Interviewer: The starting design is a nanobody against a bacterial four helix bundle protein.

The target sequence is: MAGFKSFEDLQCWKKARKLRVFVSKQLIAKFPDNEKYNLTSQIRNSSRSVGNNIAEGFGRFHYQENIQFCRIGRGSLFETLDHGITASDEGYINDDILIELRIHHDKTLLVLNGYIKYLNEQKNT

The starting nanobody is: QLQLVESGGGLVQAGGSMRLSCAASRNIRFYEMGWHRQAPGKQRELVAKILISVPEYADSVKGRFTISRDNTKNTVYLQMNSLKVEDTAVYYCAADFFIIDRTYWGQGTQVTVSS

Backbone model:
């Protein structure tokens, strides 16, 4: 179909990409070296998983498979926020950085939920 | 094809208020709706946009303009208060499909703010 050419066209993927870049370039730079294989690795992985699951779902034939991967990606979105809250609890990041993470979370969640709803409607027509 | 038709423009005194409407030919629930404006000799600029229920505004209109939407009427509104001569422009309704990049534009409505 000429409508979508890549998962890169998806607004929810674009938001997920911005989130993982924020985590990679701004957030984990604040973490101490002793977290390299712990919290740093955990939030890096969870933030990447959001976009990875959106992309994998896009490659599936059935709408229901796509939806399920998007739901897994949504789970990783919440996991990413929880890791950010943990970083705040440990004193690695200030309130302004945590607020910025929450903005990324909220914007991504809004569009991802919209995409899931869109896919459910397409599945039923 | 999504068609957008703006209405509500006209002449208004500085300090006054005006409400613009944009009627869509189809369901708008999966669209980020927005208003742009183009003053004479200037480039078109974003005024306000609303994704689902979350609005964003240009700095020049914050606190004075309010964007809202009514999905049951397939209509988006721009309430403009405390109008300034600088707000004089053609105002365009835009609809961005938030699933993928696809933008539809209205024909525009003139707003003229006189001192």
């Amino acid at each position: 179909m000429a409508g979508f050419k890549s998962f890169e066209d998806l607004q929810c993927w674009k938001k997920a990409r911005k989130l993982r870049v924020f985590v990679s370039k701004q957030l984990i730079a604040k973490f101490p070296d002793n977290e390299k294989y712990n919290l740093t690795s955990q939030i890096r992985n969870s933030s990447r998983s959001v976009g990875n699951n959106i992309a994998e779902g896009f490659g599936r034939f059935h709408y229901q498979e796509n939806i399920q991967f998007c739901r897994i990606g949504r789970g990783s979105l919440f996991e990413t926020l929880d890791h950010g809250i943990t970083a705040s609890d440990e004193g690695y990041i200030n309130d302004d950085i945590l607020i910025e993470l929450r903005i990324h979370h909220d914007k991504t969640l809004l569009v991802l939920n919209g995409y899931i709803k869109y896919l459910n409607e397409q599945k039923n027509t | 094809q999504l068609q957008l038709v703006e209405s509500g423009g006209g002449l208004v005194q500085a300090g006054g208020s005006m409400r613009l409407s944009c009627a869509a030919s189809r369901n708008i629930r999966f669209y980020e709706m927005g208003w742009h404006r183009q003053a004479p000799g200037k480039q078109r600029e974003l005024v306000a946009k609303i994704l689902i229920s979350v609005p964003e505004y240009a700095d020049s209109v914050k606190g004075r303009f309010t964007i809202s939407r009514d999905n049951t009427k397939n209509t988006v509104y721009l309430q403009m208060n405390s109008l300034k001569v600088e707000d004089t422009a053609v105002y365009y309704c835009a609809a961005d499909f938030f699933i993928i990049d696809r933008t539809y534009w209205g024909q525009g409505t003139q707003v003229t703010v006189s001192s």

How does it sit on the target?

Designer: Every structure and binding effect here is computed, and none is measured. Numbering runs sequentially along each chain, without an antibody scheme. CDR1 and CDR2 lie along a target helix, CDR1 at Lys117, Tyr118 and Glu121, and CDR2 around Leu110. CDR3 spans that helix and the target's N-terminal region, where it forms a backbone hydrogen bond with Gln11.

Interviewer: In CDR3, Phe97 rests against the target's Tyr118. Is Phe97Ser predicted to sacrifice binding strength?

Designer: Yes, predicted strength is sacrificed, so the starting design remains the running best. The variant has no reliable pose, but serine is probably too small and polar to replace the contact between the rings.

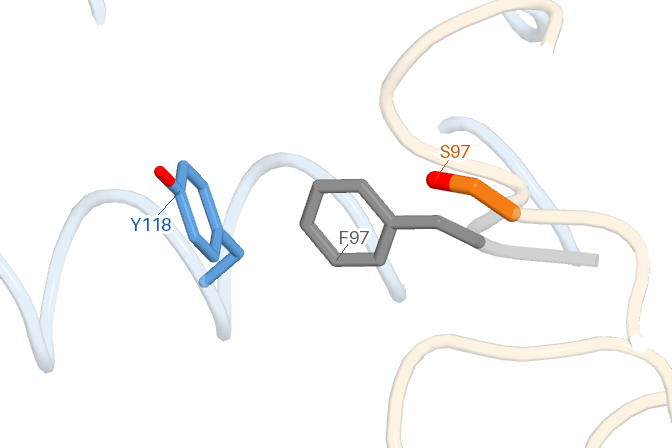
Phe97Ser beside target Tyr118, with the old side chain gray, the new one orange and target residues blue. Dashes in these pictures mark polar contacts in a single prediction; only those that persist from model to model count as bonds in the text.

Interviewer: Ile100, also in CDR3, touches the target's Phe4, Asp9 and Leu10. Does Ile100Arg bring about stronger predicted binding than that of the running best?

Designer: No, predicted binding weakens, and Ile100 stays. The new contacts are uncertain. A long, charged side chain may suit this partly hydrophobic patch poorly, even with an aspartate nearby.

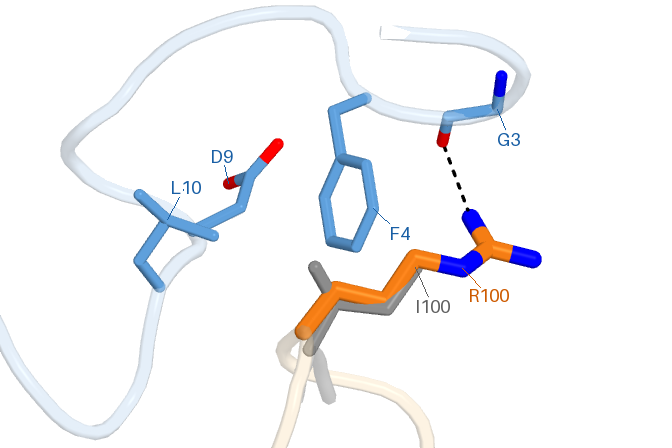
Ile100Arg with target Gly3, Phe4, Asp9 and Leu10.

Interviewer: Leu51 in CDR2 leans on the target's Leu110. Is the Leu51Met variant expected to be worse at binding than the running best?

Designer: Yes, it is predicted to be worse, so leucine is kept. No dependable pose emerges. Both residues are hydrophobic, which suggests that leucine's branched shape matters.

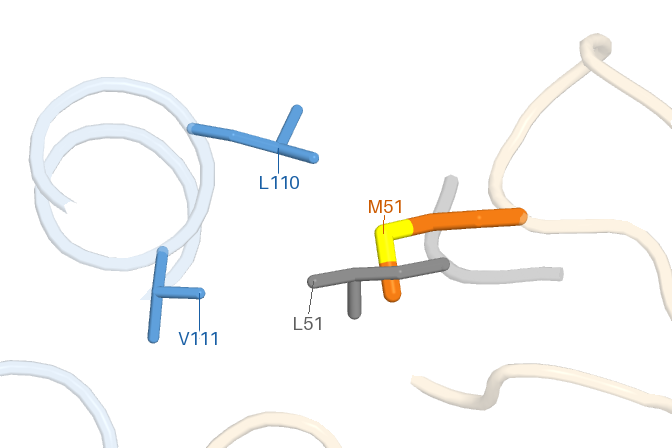
Leu51Met near target Leu110 and Val111.

Interviewer: Phe98 in CDR3 lies over the target's Gly114. Does Phe98Met sacrifice modelled binding strength?

Designer: No, modelled strength improves, and this becomes the running best. Met98 covers the same glycine, so the contacts alone don't explain the gain. Glycine leaves the helix backbone exposed, and a flexible side chain may settle there more easily than a rigid ring.

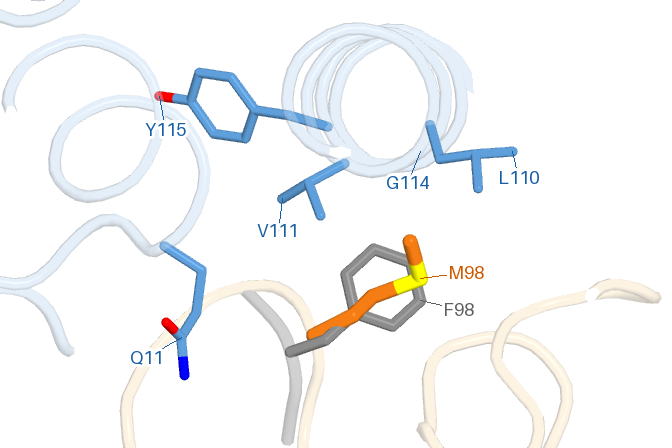
Phe98Met among target Gln11, Leu110, Val111, Gly114 and Tyr115.

Interviewer: Arg29 in CDR1 forms a salt bridge with target Glu121, Met98 covers target Gly114, and Ile100 meets target Phe4, Asp9 and Leu10. Do Arg29Glu, Met98Pro and Ile100Thr together bring about stronger predicted binding?

Designer: No, predicted binding weakens greatly, and the set is dropped. The variant cannot be placed with confidence. Proline could distort CDR3, and threonine offers less hydrophobic surface, but no single mutation can be blamed.

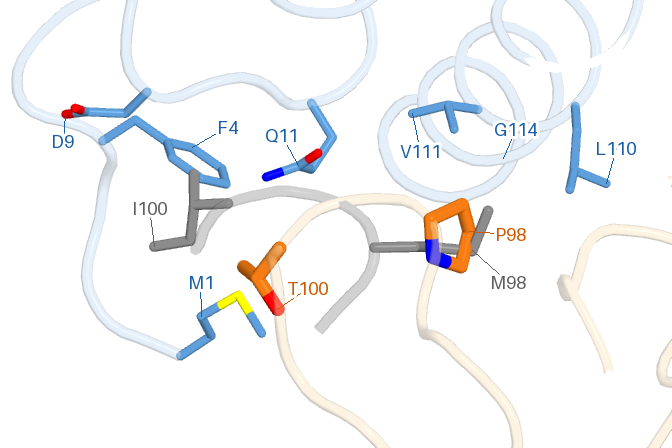
Met98Pro and Ile100Thr with target residues including Phe4, Asp9, Val111 and Gly114.

Interviewer: Ile52 in CDR2 contacts the target's Leu110. Is the Ile52Phe variant predicted to bind worse than the running best?

Designer: No, it's predicted to be better, and Phe52 is carried forward with Met98. The ring keeps target Leu110 and reaches Gly114, while the binder's Met98 gains contact with target Val111. The larger side chain seems to join CDR2 and CDR3 into a more continuous hydrophobic surface against the helix.

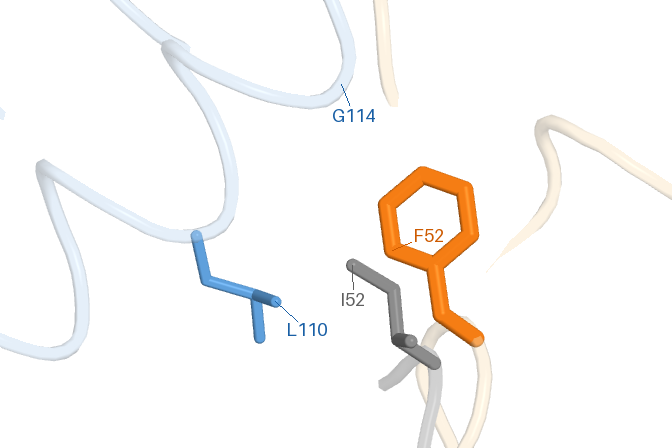
Ile52Phe beside target Leu110 and Gly114.

Interviewer: Its neighbour Leu51 still sits on target Leu110. Does Leu51Trp sacrifice predicted strength?

Designer: Yes, a great deal of predicted strength is lost, and Leu51 stays. There is no trustworthy pose to inspect. Since methionine also falls short, this site probably favors leucine's shape and has little room for a double ring.

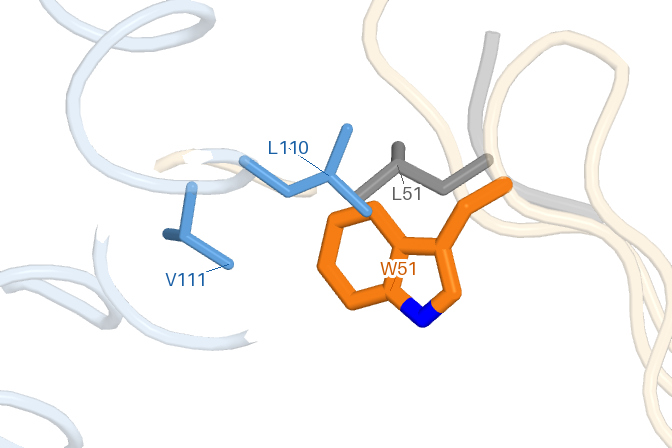
Leu51Trp near target Leu110 and Val111.

Interviewer: Phe30 in CDR1 nestles against the target's Lys117, Tyr118 and Glu121. Does Phe30Leu bring about stronger computed binding?

Designer: No, computed binding weakens sharply, so Phe30 remains. Leucine keeps target Lys117 and Tyr118 but loses Glu121, and the binder's Met98 slips off target Val111. A broad, flat ring probably spans these helical turns better than leucine can.

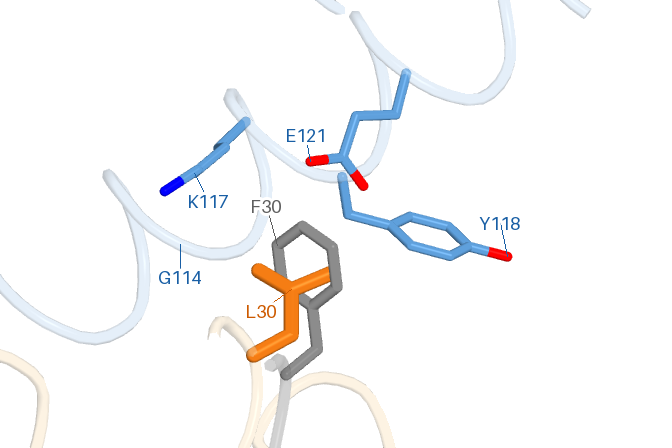
Phe30Leu with target Gly114, Lys117, Tyr118 and Glu121.

Interviewer: Starting from that same phenylalanine and its contacts, is the Phe30Tyr variant predicted to be worse at binding?

Designer: No, the two are predicted to be comparable, and the running best keeps Phe30. Tyrosine lies against target Tyr118 and Glu121 and hydrogen bonds to the glutamate, but gives up Lys117. The gain and loss may roughly cancel.

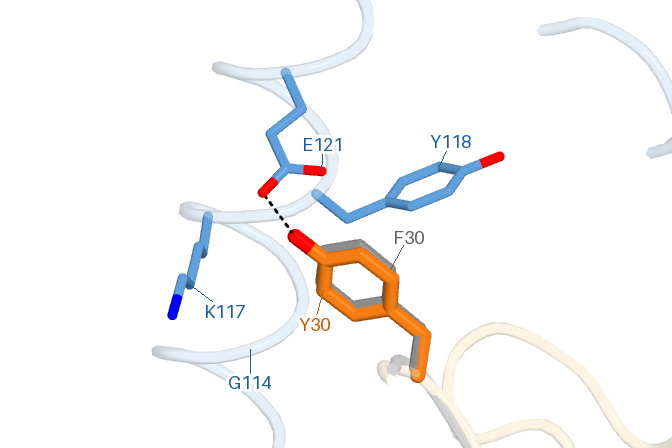
Phe30Tyr with target Gly114, Lys117, Tyr118 and Glu121.

Interviewer: The binder's Arg29 pairs with target Glu121 but also sits near the positive charge of target Lys117. Does Arg29Glu alone sacrifice predicted strength?

Designer: No, predicted strength improves, and Glu29 joins the running best. It forms a salt bridge with target Lys117, leaving Glu121 as the nearby like charge. Attraction and repulsion swap partners, so perhaps the new pairing has better geometry. The earlier triple variant contains this same mutation, which shows how a combination can hide a useful change.

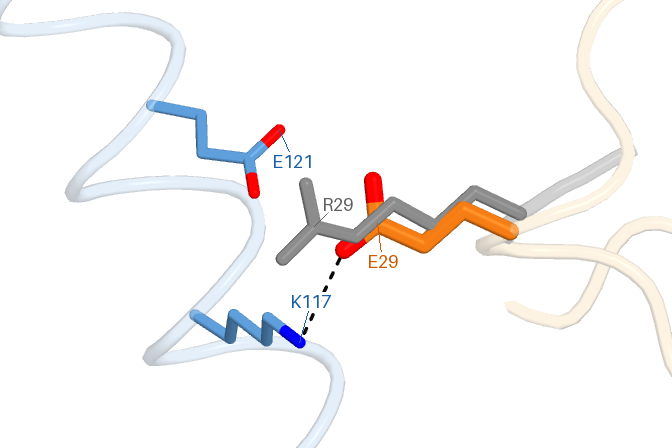
Arg29Glu beside target Lys117 and Glu121.

Interviewer: Ile99 in CDR3 tucks against the target's Phe4, Tyr115 and Tyr118, and shares a backbone hydrogen bond with its Gln11. Does Ile99Trp bring about stronger modelled binding?

Designer: No, modelled binding is far weaker, and Ile99 is retained. The variant's placement is uncertain. Tryptophan probably overfills the space among those aromatic rings, which could also pull the backbones apart.

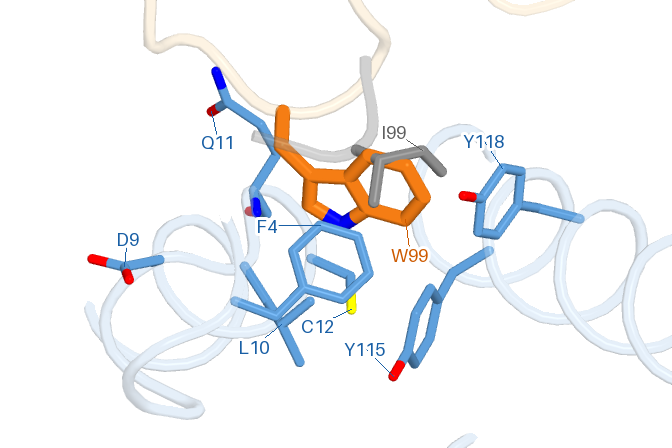
Ile99Trp laid onto the earlier design's pose, with target residues including Phe4, Gln11, Tyr115 and Tyr118.

Interviewer: The binder's Phe52 covers target Leu110 and Gly114, its Val54 also meets that leucine, and its Phe97 now only grazes target Gln11 and Tyr118. Is a variant with Phe52Asn, Val54Trp and Phe97Leu predicted to bind worse?

Designer: Yes, far worse in the prediction, and none is kept. With no reliable pose, the causes stay tangled. Asparagine puts a polar group on a hydrophobic patch, tryptophan may crowd it, and leucine removes a ring from CDR3.

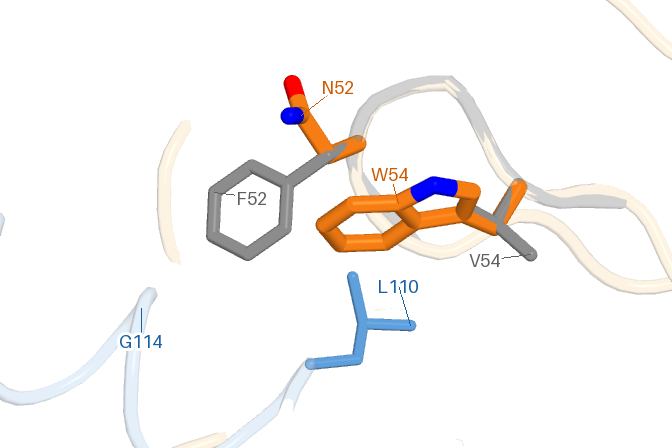
Val54Trp and Phe52Asn laid onto the earlier design's pose, near target Leu110 and Gly114.

Interviewer: Ser53 in CDR2 makes no lasting contact with the target. Does Ser53Gly sacrifice expected binding strength?

Designer: Yes, expected strength is sacrificed, so serine stays. Glycine makes no consistent contact either, so the interface offers no explanation. Added backbone freedom might loosen the loop that positions the neighbouring hydrophobic residues.

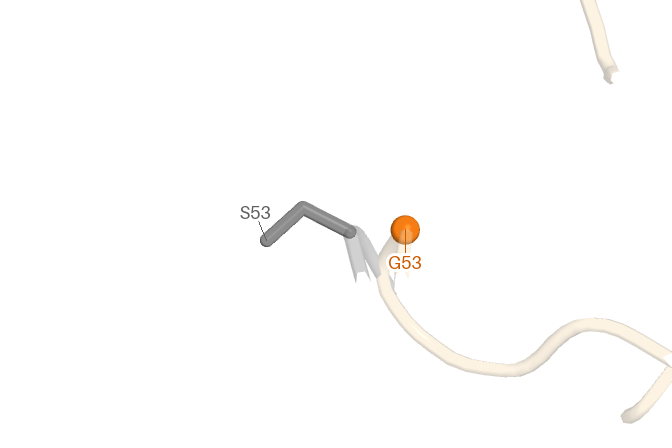
Ser53Gly, with no target residue close enough to be drawn.

Interviewer: The binder's Met98 rests on target Val111 and Gly114. Does Met98Tyr bring about stronger predicted binding than that of the running best?

Designer: No, predicted binding weakens greatly, and Met98 remains. Tyrosine keeps both contacts and adds a hydrogen bond to the backbone of target Gly114, so the contacts don't account for the loss. Phenylalanine also trails methionine here, suggesting that a rigid ring fits poorly and an extra hydrogen bond doesn't make up for it.

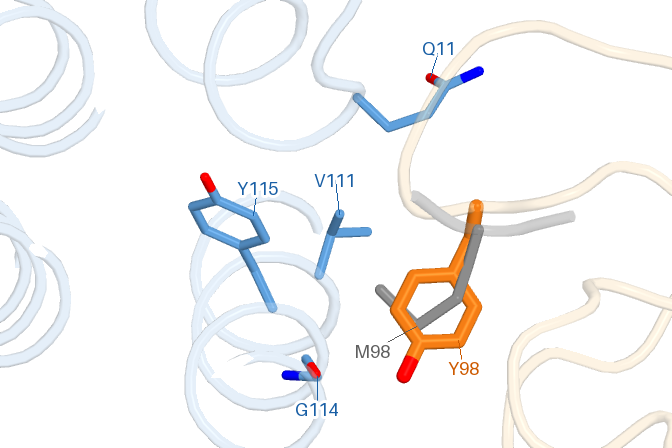
Met98Tyr among target Gln11, Val111, Gly114 and Tyr115.

Interviewer: The binder's Phe30 still touches target Lys117, Tyr118 and Glu121, but now has Glu29 as its neighbour. In this setting, is Phe30Leu predicted to bind worse than the running best?

Designer: Yes, it's predicted to be worse, though by less than before, and Phe30 stays. Leucine again misses target Glu121. The binder's Glu29 gains packing against target Lys117, but Met98 loses target Val111, and Asp101 in CDR3 loses its salt bridge to target Lys14. The ring appears to help seat the wider interface.

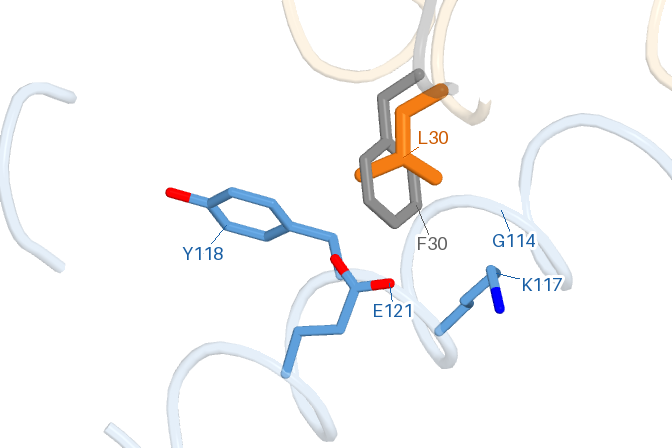
Phe30Leu beside target Gly114, Lys117, Tyr118 and Glu121.

Interviewer: Phe52 in CDR2 spans target Leu110 and Gly114. Does Phe52Gly sacrifice computed binding strength?

Designer: Yes, computed strength drops steeply, and Phe52 is kept. Glycine has no stable contact with the target, and the binder's Met98 again loses target Val111. Phenylalanine beats both isoleucine and glycine, so hydrophobic coverage probably matters here.

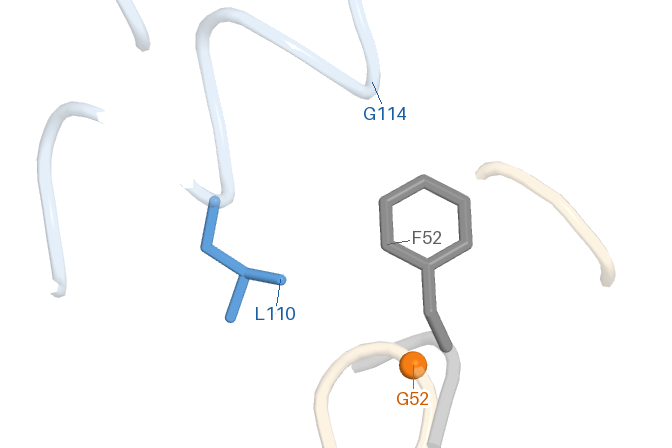
Phe52Gly near target Leu110 and Gly114.

Interviewer: In CDR3, Ile100 touches target Phe4, Asp9 and Leu10. The binder's Asp101 hydrogen bonds to target Gln11 and pairs with target Lys14, while its Arg102 has no regular partner. Do Ile100Tyr, Asp101Gly and Arg102Glu together bring about stronger predicted binding?

Designer: Yes, stronger binding is predicted, and all three enter the running best. Tyr100 lies against target Lys5, Asp9 and Leu10, and Glu102 forms a salt bridge with that lysine. Gly101 only brushes target Gln11, giving up the aspartate's polar bonds, and Ile99 loses target Phe4. Engaging the loop at target Lys5 may outweigh those losses, but no mutation can be credited alone.

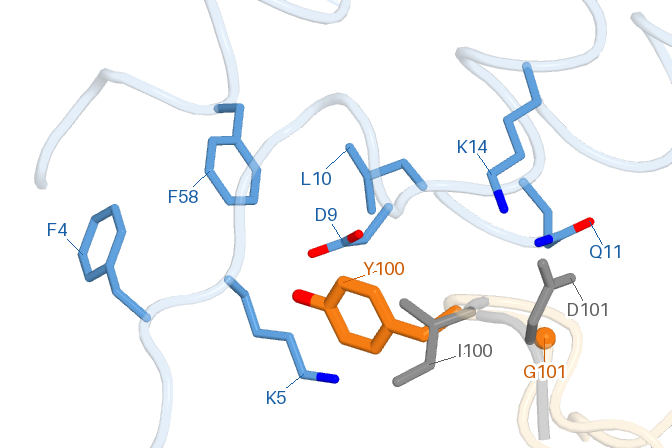
Ile100Tyr and Asp101Gly with target residues including Lys5, Asp9, Leu10, Gln11 and Lys14.

Interviewer: Which design is best overall?

Designer: The one carrying Arg29Glu, Ile52Phe, Phe98Met, Ile100Tyr, Asp101Gly and Arg102Glu. It is predicted to bind far better than the start, and its interface is modelled with confidence.

Its sequence is: QLQLVESGGGLVQAGGSMRLSCAASRNIEFYEMGWHRQAPGKQRELVAKILFSVPEYADSVKGRFTISRDNTKNTVYLQMNSLKVEDTAVYYCAADFMIYGETYWGQGTQVTVSS

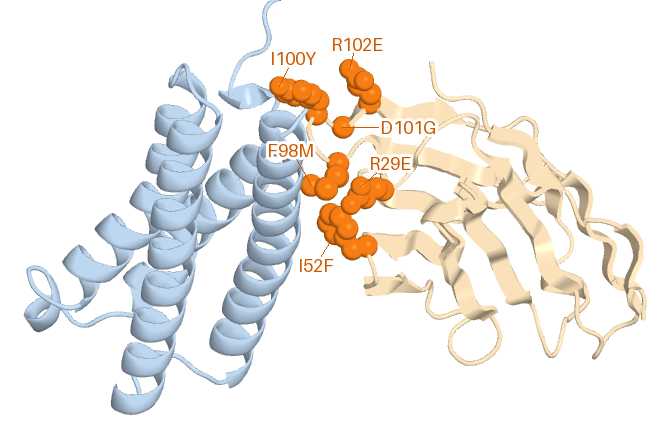
The whole final complex, with the target pale blue, the binder pale orange and side chains that differ from the start as orange spheres.

Interviewer: So what does this target want from a binder?

Designer: The predictions favor closely fitted hydrophobic side chains along the target helix from Leu110 to Glu121. On the binder, that means an aromatic ring at 30, leucine at 51, phenylalanine at 52 and flexible methionine at 98. They favor keeping Phe97 beside target Tyr118, and Ile99 with its packing and backbone hydrogen bond. The binder's Val54 also touches the helix, though it is never changed alone.

Around that core, they favor glutamates facing the target's lysines, with Glu29 meeting Lys117 and Glu102 meeting Lys5. The second is supported only as a package with the binder's Tyr100 and Gly101.

They disfavor tryptophan at binder positions 51 and 99, methionine at 51, a ring at 98, arginine at 100 and glycine at 53, as well as shrinking the aromatic residues at 30, 52 or 97. At both 30 and 98, an added hydrogen bond brings no predicted gain, so the fit of the side chain appears to come first.